# Side-chain swaps in an antibody against an OmpA family protein

The target, an OmpA family protein from Acetobacteraceae: MRRLSCLVGFCLLSGCATFDGAPDTVGRKYVVFFTKGSASITGSGTGVVSHAAIAAKRSADYSVLVEGYAAANGDHDSEVLLSHARTEAVAAALRADGVEGSRIHEDPRPPSNEDRGVAARRVEIGFVSP

The starting antibody Fv: VH: EVQLVESGGGLVQPGGSLRLSCAASGFTFSDVFMNWVRQAPGKGLEWVGEIRTKSNSYTTHYAESVKGRFTISRDDSKNSLYLQMNSLKTEDTAVYYCARRLTYEFTGVSLYWFGGPWGQGTTVTVSS VL: DIVMTQTPLSLSVTPGQPASISCKSSQSLLAPFGIIYLNWVLQKPGQSPQRLIYEASNRDSGVPDRFSGSGSGTDFTLKISRVEAEDVGVYYCMQSRELATFGQGTKLEIK

Here is the predicted structure of the unmutated complex.
Amino acid sequence: MRRLSCLVGFCLLSGCATFDGAPDTVGRKYVVFFTKGSASITGSGTGVVSHAAIAAKRSADYSVLVEGYAAANGDHDSEVLLSHARTEAVAAALRADGVEGSRIHEDPRPPSNEDRGVAARRVEIGFVSP
Amino acid sequence: EVQLVESGGGLVQPGGSLRLSCAASGFTFSDVFMNWVRQAPGKGLEWVGEIRTKSNSYTTHYAESVKGRFTISRDDSKNSLYLQMNSLKTEDTAVYYCARRLTYEFTGVSLYWFGGPWGQGTTVTVSS
Amino acid sequence: DIVMTQTPLSLSVTPGQPASISCKSSQSLLAPFGIIYLNWVLQKPGQSPQRLIYEASNRDSGVPDRFSGSGSGTDFTLKISRVEAEDVGVYYCMQSRELATFGQGTKLEIK
Repeated sequence: MRRLSCLVGFCLLSGCATFDGAPDTVGRKYVVFFTKGSASITGSGTGVVSHAAIAAKRSADYSVLVEGYAAANGDHDSEVLLSHARTEAVAAALRADGVEGSRIHEDPRPPSNEDRGVAARRVEIGFVSP
Repeated sequence: EVQLVESGGGLVQPGGSLRLSCAASGFTFSDVFMNWVRQAPGKGLEWVGEIRTKSNSYTTHYAESVKGRFTISRDDSKNSLYLQMNSLKTEDTAVYYCARRLTYEFTGVSLYWFGGPWGQGTTVTVSS
Repeated sequence: DIVMTQTPLSLSVTPGQPASISCKSSQSLLAPFGIIYLNWVLQKPGQSPQRLIYEASNRDSGVPDRFSGSGSGTDFTLKISRVEAEDVGVYYCMQSRELATFGQGTKLEIK
């Protein structure tokens, strides 16, 4: 499981391994953060989804991977449920922004001990070449 | 840590009544559906019933075997679930467990999740 | 009501050997948005039931990797690659898509 720490909004991590020389957005992950106990996308998260959708439409040959995360601390069953809810919320927002549903692959991941607090409450949007 | 602790079991004669309690901690009790599950001696697990949340108007559902005789209630201020058992029969003899079913609802989508852990249970014996 | 059917109802296994339990549901347990409402529950002798596997294939915390679950839709399997003495007990599949129902249970014994 890969960990990324991002500022609110766009993930601007240096050192991206580009997968195939596509436009500069394809080698990036877009990260939506959530508050404790919530799967609601906030205003800044809406912007992240909008930019990811633009990147997805510019790179029509790529699949869009939506990975939901949750912390392994606290109530395990609540965290499993939130991972599913967060993943679906972001996938639905991508569809509403025009990304074709057949391109979207949802992966709500089991809770993980590797992230703390706020970093664990996220969905990562990435691109996978055919 | 999530905990569920059942209590109130005992020996009762057929036709009698008994009230079970379940004390909950380690989660937001008022946000989840609560269930009773029982296990007769030497038998498998049997779902008894469910009570939903305040936002669902505390609606209840029961297995046919107990409908009309058992009443599930909850007190969210005390993090407590109750099972009122009336007109008890020998086939109601069992260990009774409480369990939770988590929910999350957002626009147009409802998710459900039958959670753990289970408690130790409380034993009800219905015998003449 | 969703009916859950387990086979076999009883197993007697030599330590170190594999075991396999089948569970069939009368309706699909694959819900919208990819949730699979199939759990495996173990009740060891003298203990309360404890969840072993959730969503058909995910091990609960502390469950050894010799336990694996598989299946989707209506046909599910629990496997133990090498049975150990502490694995004795009754294994139940259960669905939580519509309220809750349990399979009949499979009693695992060591011979």

The site follows a target helix from His76 to Ala92, together with Asp75 and a neighbouring loop around Ala39. Acidic Asp75 and Asp77 sit at one end, while Val80, Leu81, His84 and Ala85 form a largely nonpolar middle.

HC and LC mark the antibody's heavy and light chains, each numbered sequentially; residues without a chain label are the target's. The template is the best design so far. All structures and binding effects come from evaluating computer-built interfaces, not from measurement.

## Trial 1: LC I36T and N58D

Q: LC Ile36 in CDR-L1 has no stable target contact, and LC Asn58 in CDR-L2 grazes Pro110. Would these swaps be expected to mature affinity?

A: No, predicted affinity stays about flat, and the template stands. Neither new residue holds a contact, so both probably lie too far out to matter much.

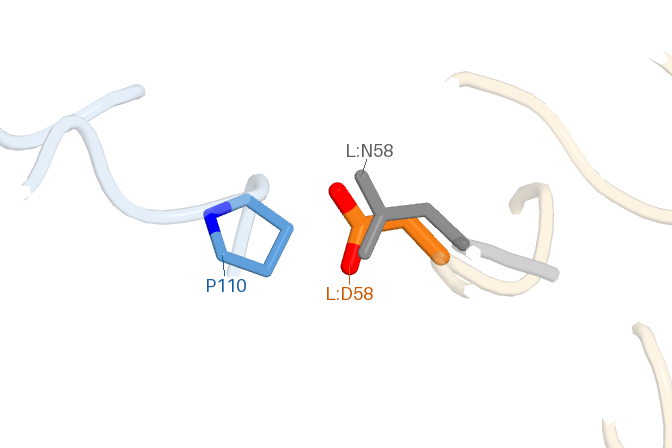
LC N58D near target Pro110, with the old side chain gray, the new one orange and the target blue. Each close-up shows one of several predicted models, with close polar atoms joined by dashes; the text follows the consensus of the predictions, so the two can differ.

## Trial 2: HC L102Y and G116E

Q: In CDR-H3, HC Leu102 rests against Asp77 and Ser78, and the HC Gly116 backbone hydrogen-bonds to Asp77. Is this pair worth making?

A: Not for binding; little change is expected. HC Tyr102 adds a hydrogen bond to Asp75, and HC Glu116 keeps the backbone bond. However, HC Arg100 loses its salt bridge to Asp77, perhaps cancelling any gain.

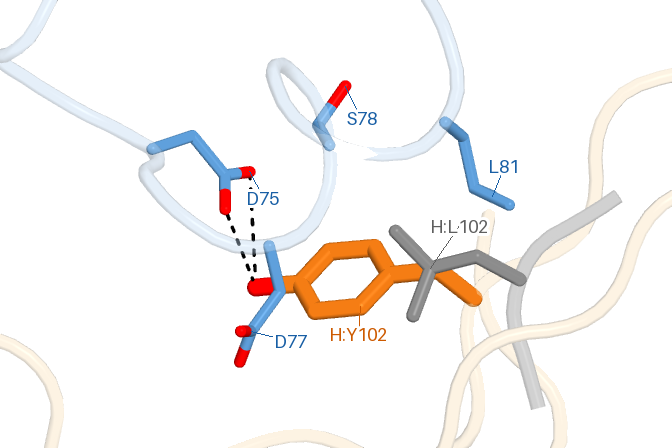
HC L102Y with target Asp75, Asp77 and Ser78.

## Trial 3: HC L102W

Q: Is weaker binding expected with tryptophan replacing HC Leu102 against Asp77 and Ser78?

A: Yes, far weaker binding is predicted. No reliable pose emerges. Since tyrosine is tolerated, the broader double ring may exceed the available room.

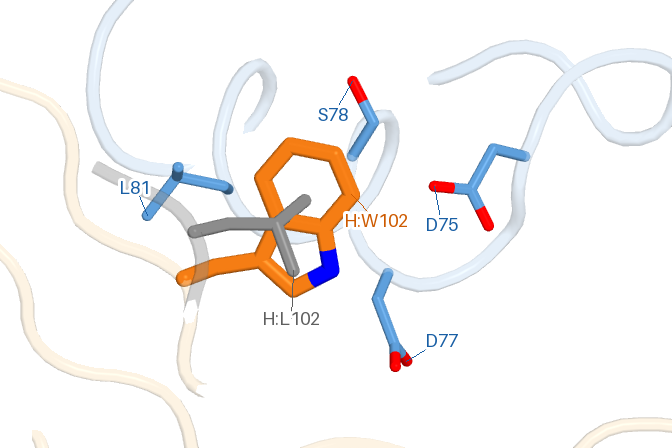
HC L102W with target Asp77, Ser78 and Leu81.

## Trial 4: HC R100N and LC I35Y

Q: HC Arg100 in CDR-H3 forms salt bridges with Asp75 and Asp77, and LC Ile35 in CDR-L1 leans on His84. Are these predicted to be affinity-maturing swaps?

A: No, they sharply erode predicted affinity, and the pose becomes uncertain. Removing a positive charge beside the aspartates is a plausible cause, though the bulkier tyrosine could also contribute.

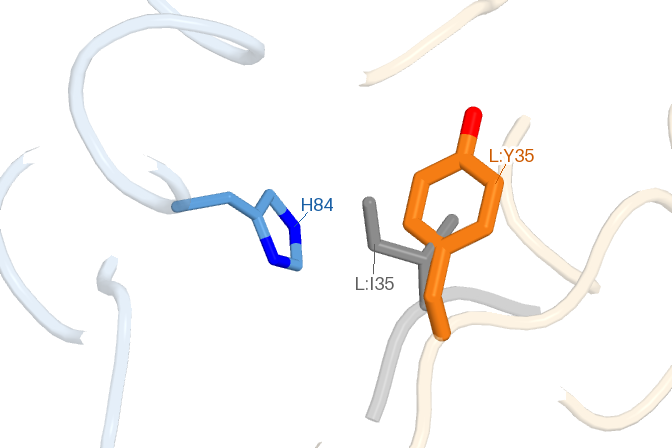
LC I35Y near target His84, laid onto the template's pose.

## Trial 5: HC F114R

Q: HC Phe114 in CDR-H3 only brushes Asp77. Is arginine worth a try?

A: Probably not; binding is predicted to fall steeply. The model finds no convincing placement. The phenylalanine may support the antibody's own loop, a job a charged side chain would do poorly.

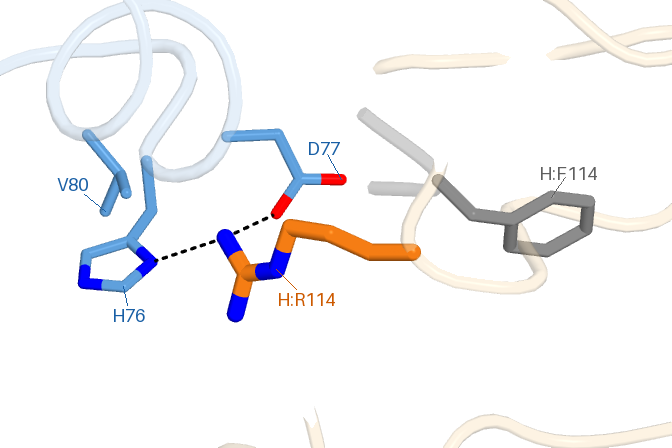
HC F114R with target His76, Asp77 and Val80.

## Trial 6: HC L111V and LC E55D

Q: HC Leu111 in CDR-H3 covers Leu81 and Ala85, while LC Glu55 in CDR-L2 lies against His84 and hydrogen-bonds to it. Is shortening both predicted to weaken binding?

A: No, comparable binding is expected. HC Val111 just reaches Leu81, and LC Asp55 keeps only the hydrogen bond. The lost packing appears dispensable, but the template stays.

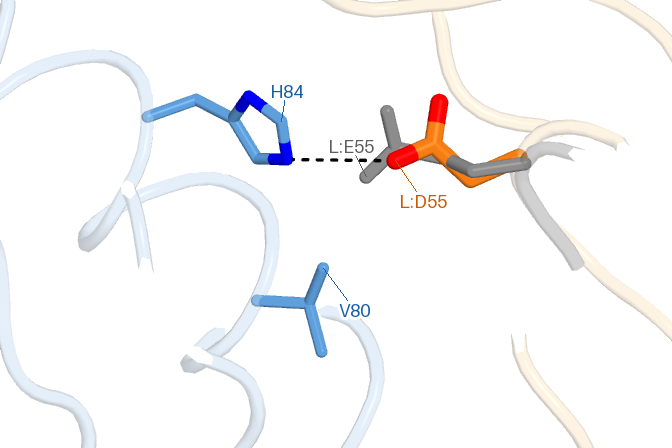
LC E55D with target Val80 and His84.

## Trial 7: HC Y104T and LC Y54F

Q: HC Tyr104 in CDR-H3 nestles among Ala39, Leu81, Leu82 and Ala85, hydrogen-bonding to the Ala39 backbone. Framework LC Tyr54 meets His76 and Val80. Are these swaps expected to mature affinity?

A: No, modelled affinity is roughly level. HC Thr104 merely skims the target, and LC Phe54 meets Val80 and His84. The pose shifts, bringing a backbone hydrogen bond from HC Glu105 to Ser40 and placing LC Phe33 against Ala92, which may compensate.

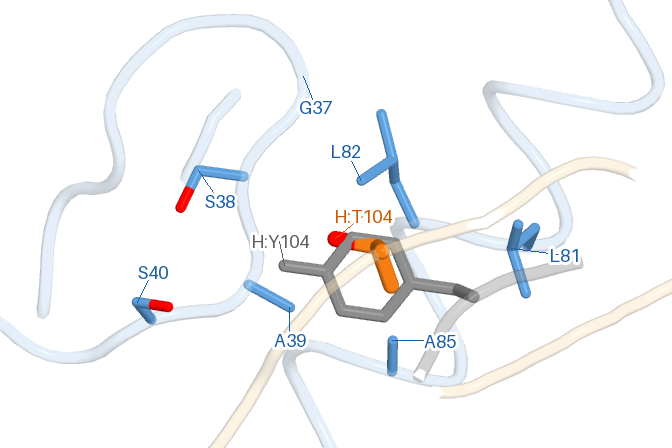
HC Y104T with target Ala39, Ser40, Leu82 and Ala85.

## Trial 8: HC F114R and LC F33L

Q: HC Phe114 grazes Asp77, and LC Phe33 in CDR-L1 rests on Glu88. Is swapping both worthwhile?

A: Probably not; a large drop in binding is predicted. There is no dependable pose. HC F114R does this alone, so the leucine's effect cannot be read.

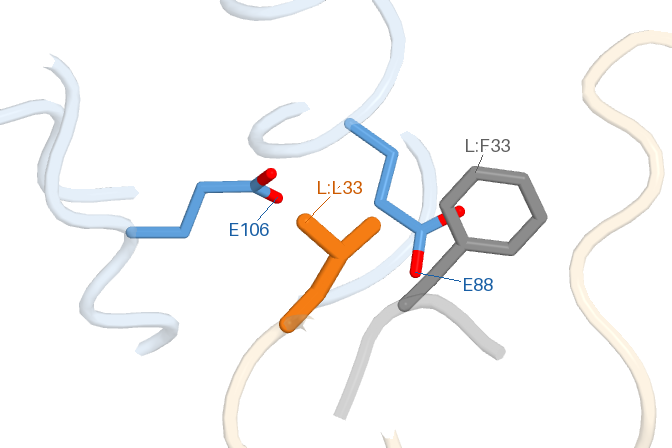
LC F33L with target Glu88 and Glu106.

## Trial 9: HC F106L and LC I35M

Q: HC Phe106 in CDR-H3 lies on Glu88 and Ala89, and LC Ile35 on His84. Would one expect this variant to bind less well?

A: No, much better binding is expected, and it becomes the template. HC Leu106 sits against Ala85 and Glu88, while LC Met35 stays on His84. More flexible nonpolar side chains may fit the helix more closely, though neither swap can be credited alone.

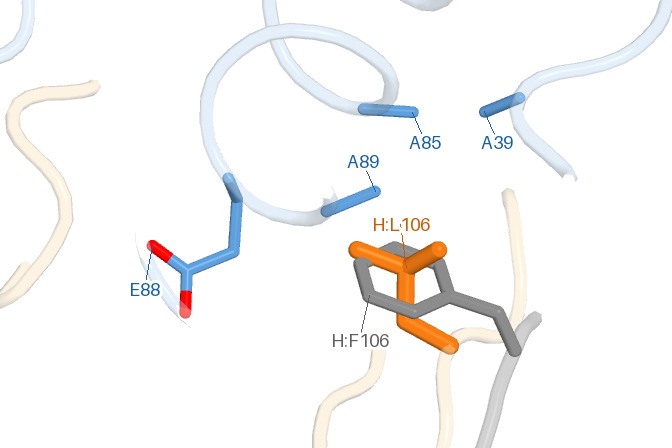
HC F106L with target Ala85, Glu88 and Ala89.

## Trial 10: HC G115H and LC F33N

Q: HC Gly115 in CDR-H3 lightly touches Asp77, and LC Phe33 covers Glu88. Is this predicted to be an affinity-maturing pair?

A: No, computed affinity erodes badly. HC His115 still only grazes Asp77, LC Asn33 makes glancing contacts, and HC Trp113 loses its hydrogen bond to Asp77. Either crowding at the glycine position or losing the aromatic ring could be responsible.

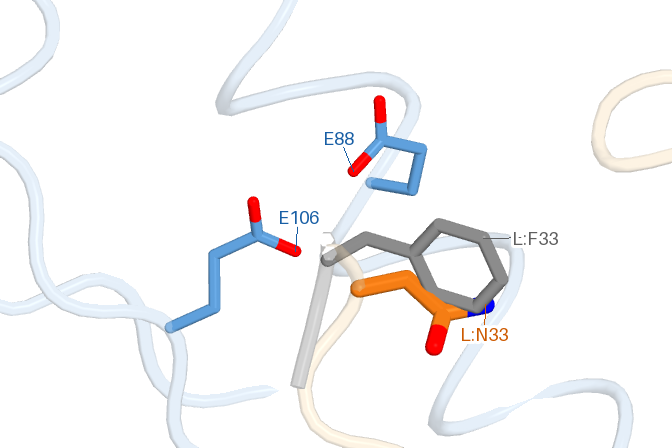
LC F33N with target Glu88 and Glu106.

## Trial 11: HC T103I and Y104F

Q: HC Thr103 in CDR-H3 brushes Leu81, and HC Tyr104 links the helix to the Ala39 backbone. Are these swaps worth it?

A: Probably not; binding is predicted to fall. HC Ile103 remains marginal, and HC Phe104 keeps the packing without the hydrogen bond. HC Arg100 and HC Gly116 also lose their bonds to Asp77. Threonine lacks the Ala39 bond too and is tolerated in trial 7, so the wider loosening may matter.

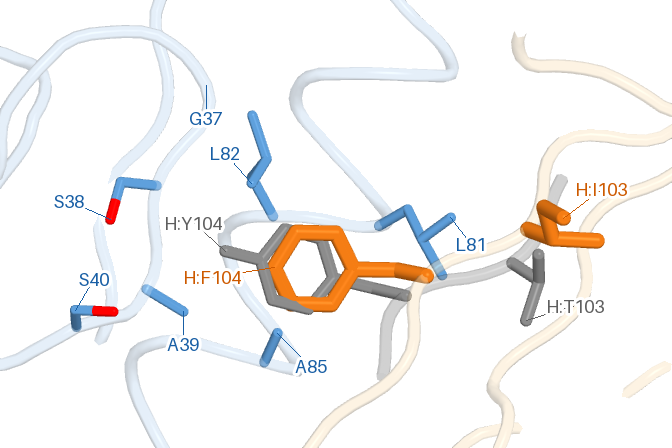
HC Y104F and T103I with target Ala39, Leu81, Leu82 and Ala85.

## Trial 12: HC L102R and L111I

Q: HC Leu102 contacts Asp77 and Ser78, and HC Leu111 contacts Leu81, His84 and Ala85. Is weaker binding expected from this pair?

A: Yes, much weaker binding is predicted. With no trustworthy pose, contacts cannot explain it. As valine is tolerated at HC 111, the long, charged arginine is the likelier cause, despite the acids nearby.

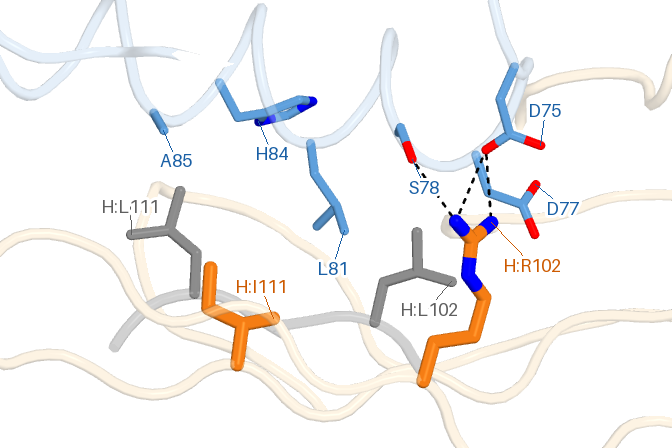
HC L102R and L111I with target Asp77, Ser78, Leu81 and His84.

## Trial 13: LC E55Y

Q: LC Glu55 touches His84 and hydrogen-bonds to it. Would tyrosine be expected to mature affinity?

A: Yes, predicted affinity improves, and the swap joins the template. LC Tyr55 lies against His84 without the hydrogen bond. An aromatic ring probably suits the histidine better, enough to outweigh losing the bond from HC Gly116 to Asp77 and bringing LC Asp60 near that like charge.

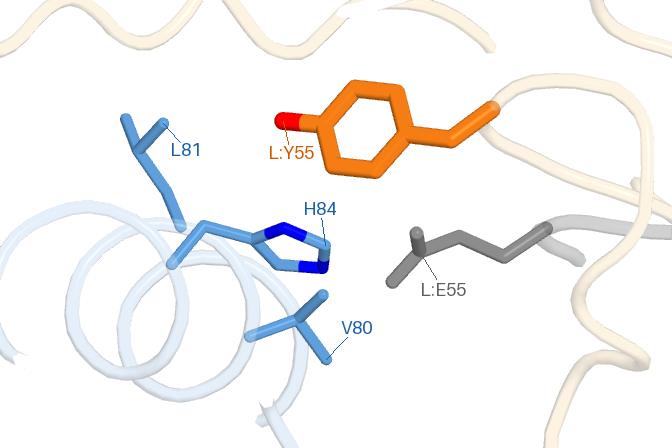
LC E55Y with target Val80, Leu81 and His84.

## Trial 14: HC L106V and W113L

Q: In the template's CDR-H3, HC Leu106 meets Ala85, Glu88 and Ala89, and HC Trp113 meets Asp77 and Leu81. Is trimming both worth it?

A: Probably, yes. A gain in binding is predicted, and both swaps carry forward. HC Val106 keeps the same partners, HC Leu113 sits on Asp77 and Val80, and HC Gly116 regains its backbone bond. Together, the smaller side chains may let the loop settle better.

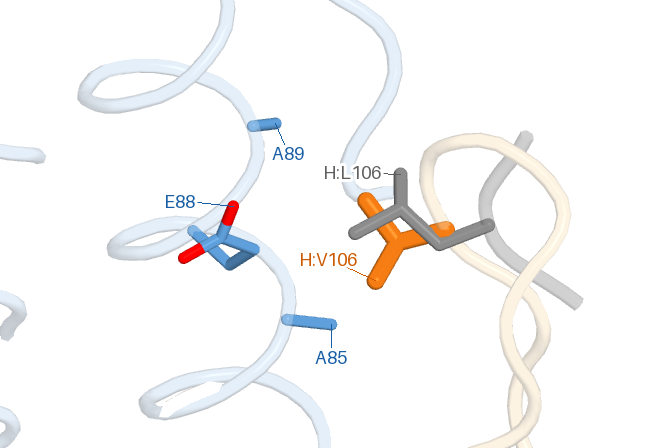
HC L106V with target Ala85, Glu88 and Ala89.

## Trial 15: HC L111Y and LC Y54T

Q: HC Leu111 now rests on His84 and Ala85, and LC Tyr54 on His76 and Val80. Is this variant predicted to bind less well?

A: Yes, a large loss is expected. HC Tyr111 reaches Leu81, Ala85 and Glu88, HC Val106 loses Glu88 and Ala89, and LC Thr54 has no lasting contact. The new ring may displace its neighbour, while threonine seems too short to reach the helix.

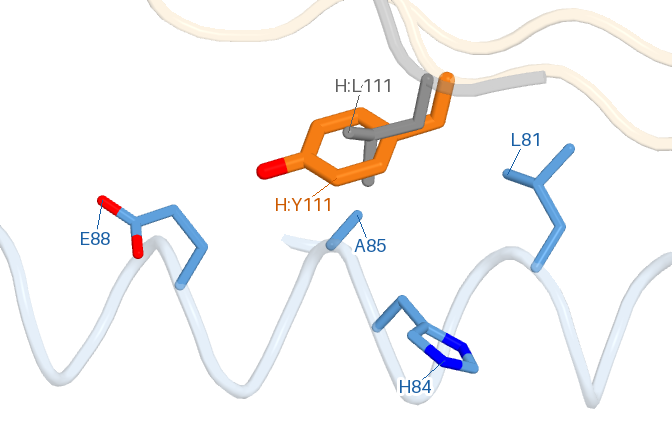
HC L111Y with target Leu81, His84, Ala85 and Glu88.

## Trial 16: HC L113M

Q: HC Leu113 sits against Asp77 and Val80. Is methionine expected to be an affinity-maturing swap?

A: No, predicted affinity hardly moves, so the template keeps leucine. HC Met113 retains both contacts and adds Leu81, suggesting that either medium-sized nonpolar side chain serves.

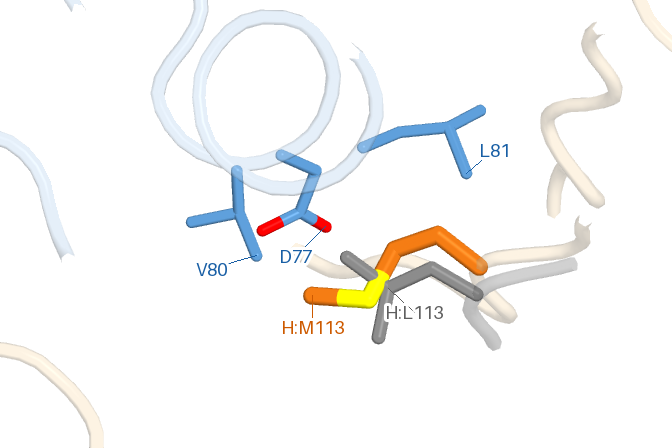
HC L113M with target Asp77, Val80 and Leu81.

## What this target wants

The best design carries HC F106V and W113L with LC I35M and E55Y. Its interface is modelled with confidence, and it is predicted to bind far better than the start.

Its sequence: VH: EVQLVESGGGLVQPGGSLRLSCAASGFTFSDVFMNWVRQAPGKGLEWVGEIRTKSNSYTTHYAESVKGRFTISRDDSKNSLYLQMNSLKTEDTAVYYCARRLTYEVTGVSLYLFGGPWGQGTTVTVSS VL: DIVMTQTPLSLSVTPGQPASISCKSSQSLLAPFGMIYLNWVLQKPGQSPQRLIYYASNRDSGVPDRFSGSGSGTDFTLKISRVEAEDVGVYYCMQSRELATFGQGTKLEIK

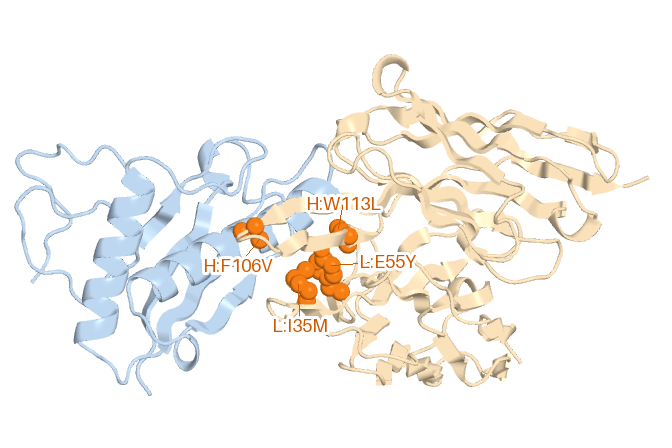
The final complex, with the target pale blue, the antibody pale orange and side chains that differ from the start as orange spheres.

At the acidic end, the predictions favor keeping HC Arg100 on Asp75, with LC Arg51 and the HC Gly116 backbone on Asp77. Along the helix they favor modest nonpolar side chains at HC 106, 111 and 113, and around His84, tyrosine at LC 55 alongside methionine at LC 35. HC 102 takes leucine or tyrosine, and HC Tyr104 spans the helix and the Ala39 loop.

They disfavor tryptophan at HC 102 and arginine at HC 114, so a nearby acid is not reason enough to add a positive charge. Less certainly, since these swaps come in pairs, they argue against arginine at HC 102, bulky rings at HC 111 or 115, and giving up the aromatic rings at LC 33 and 54.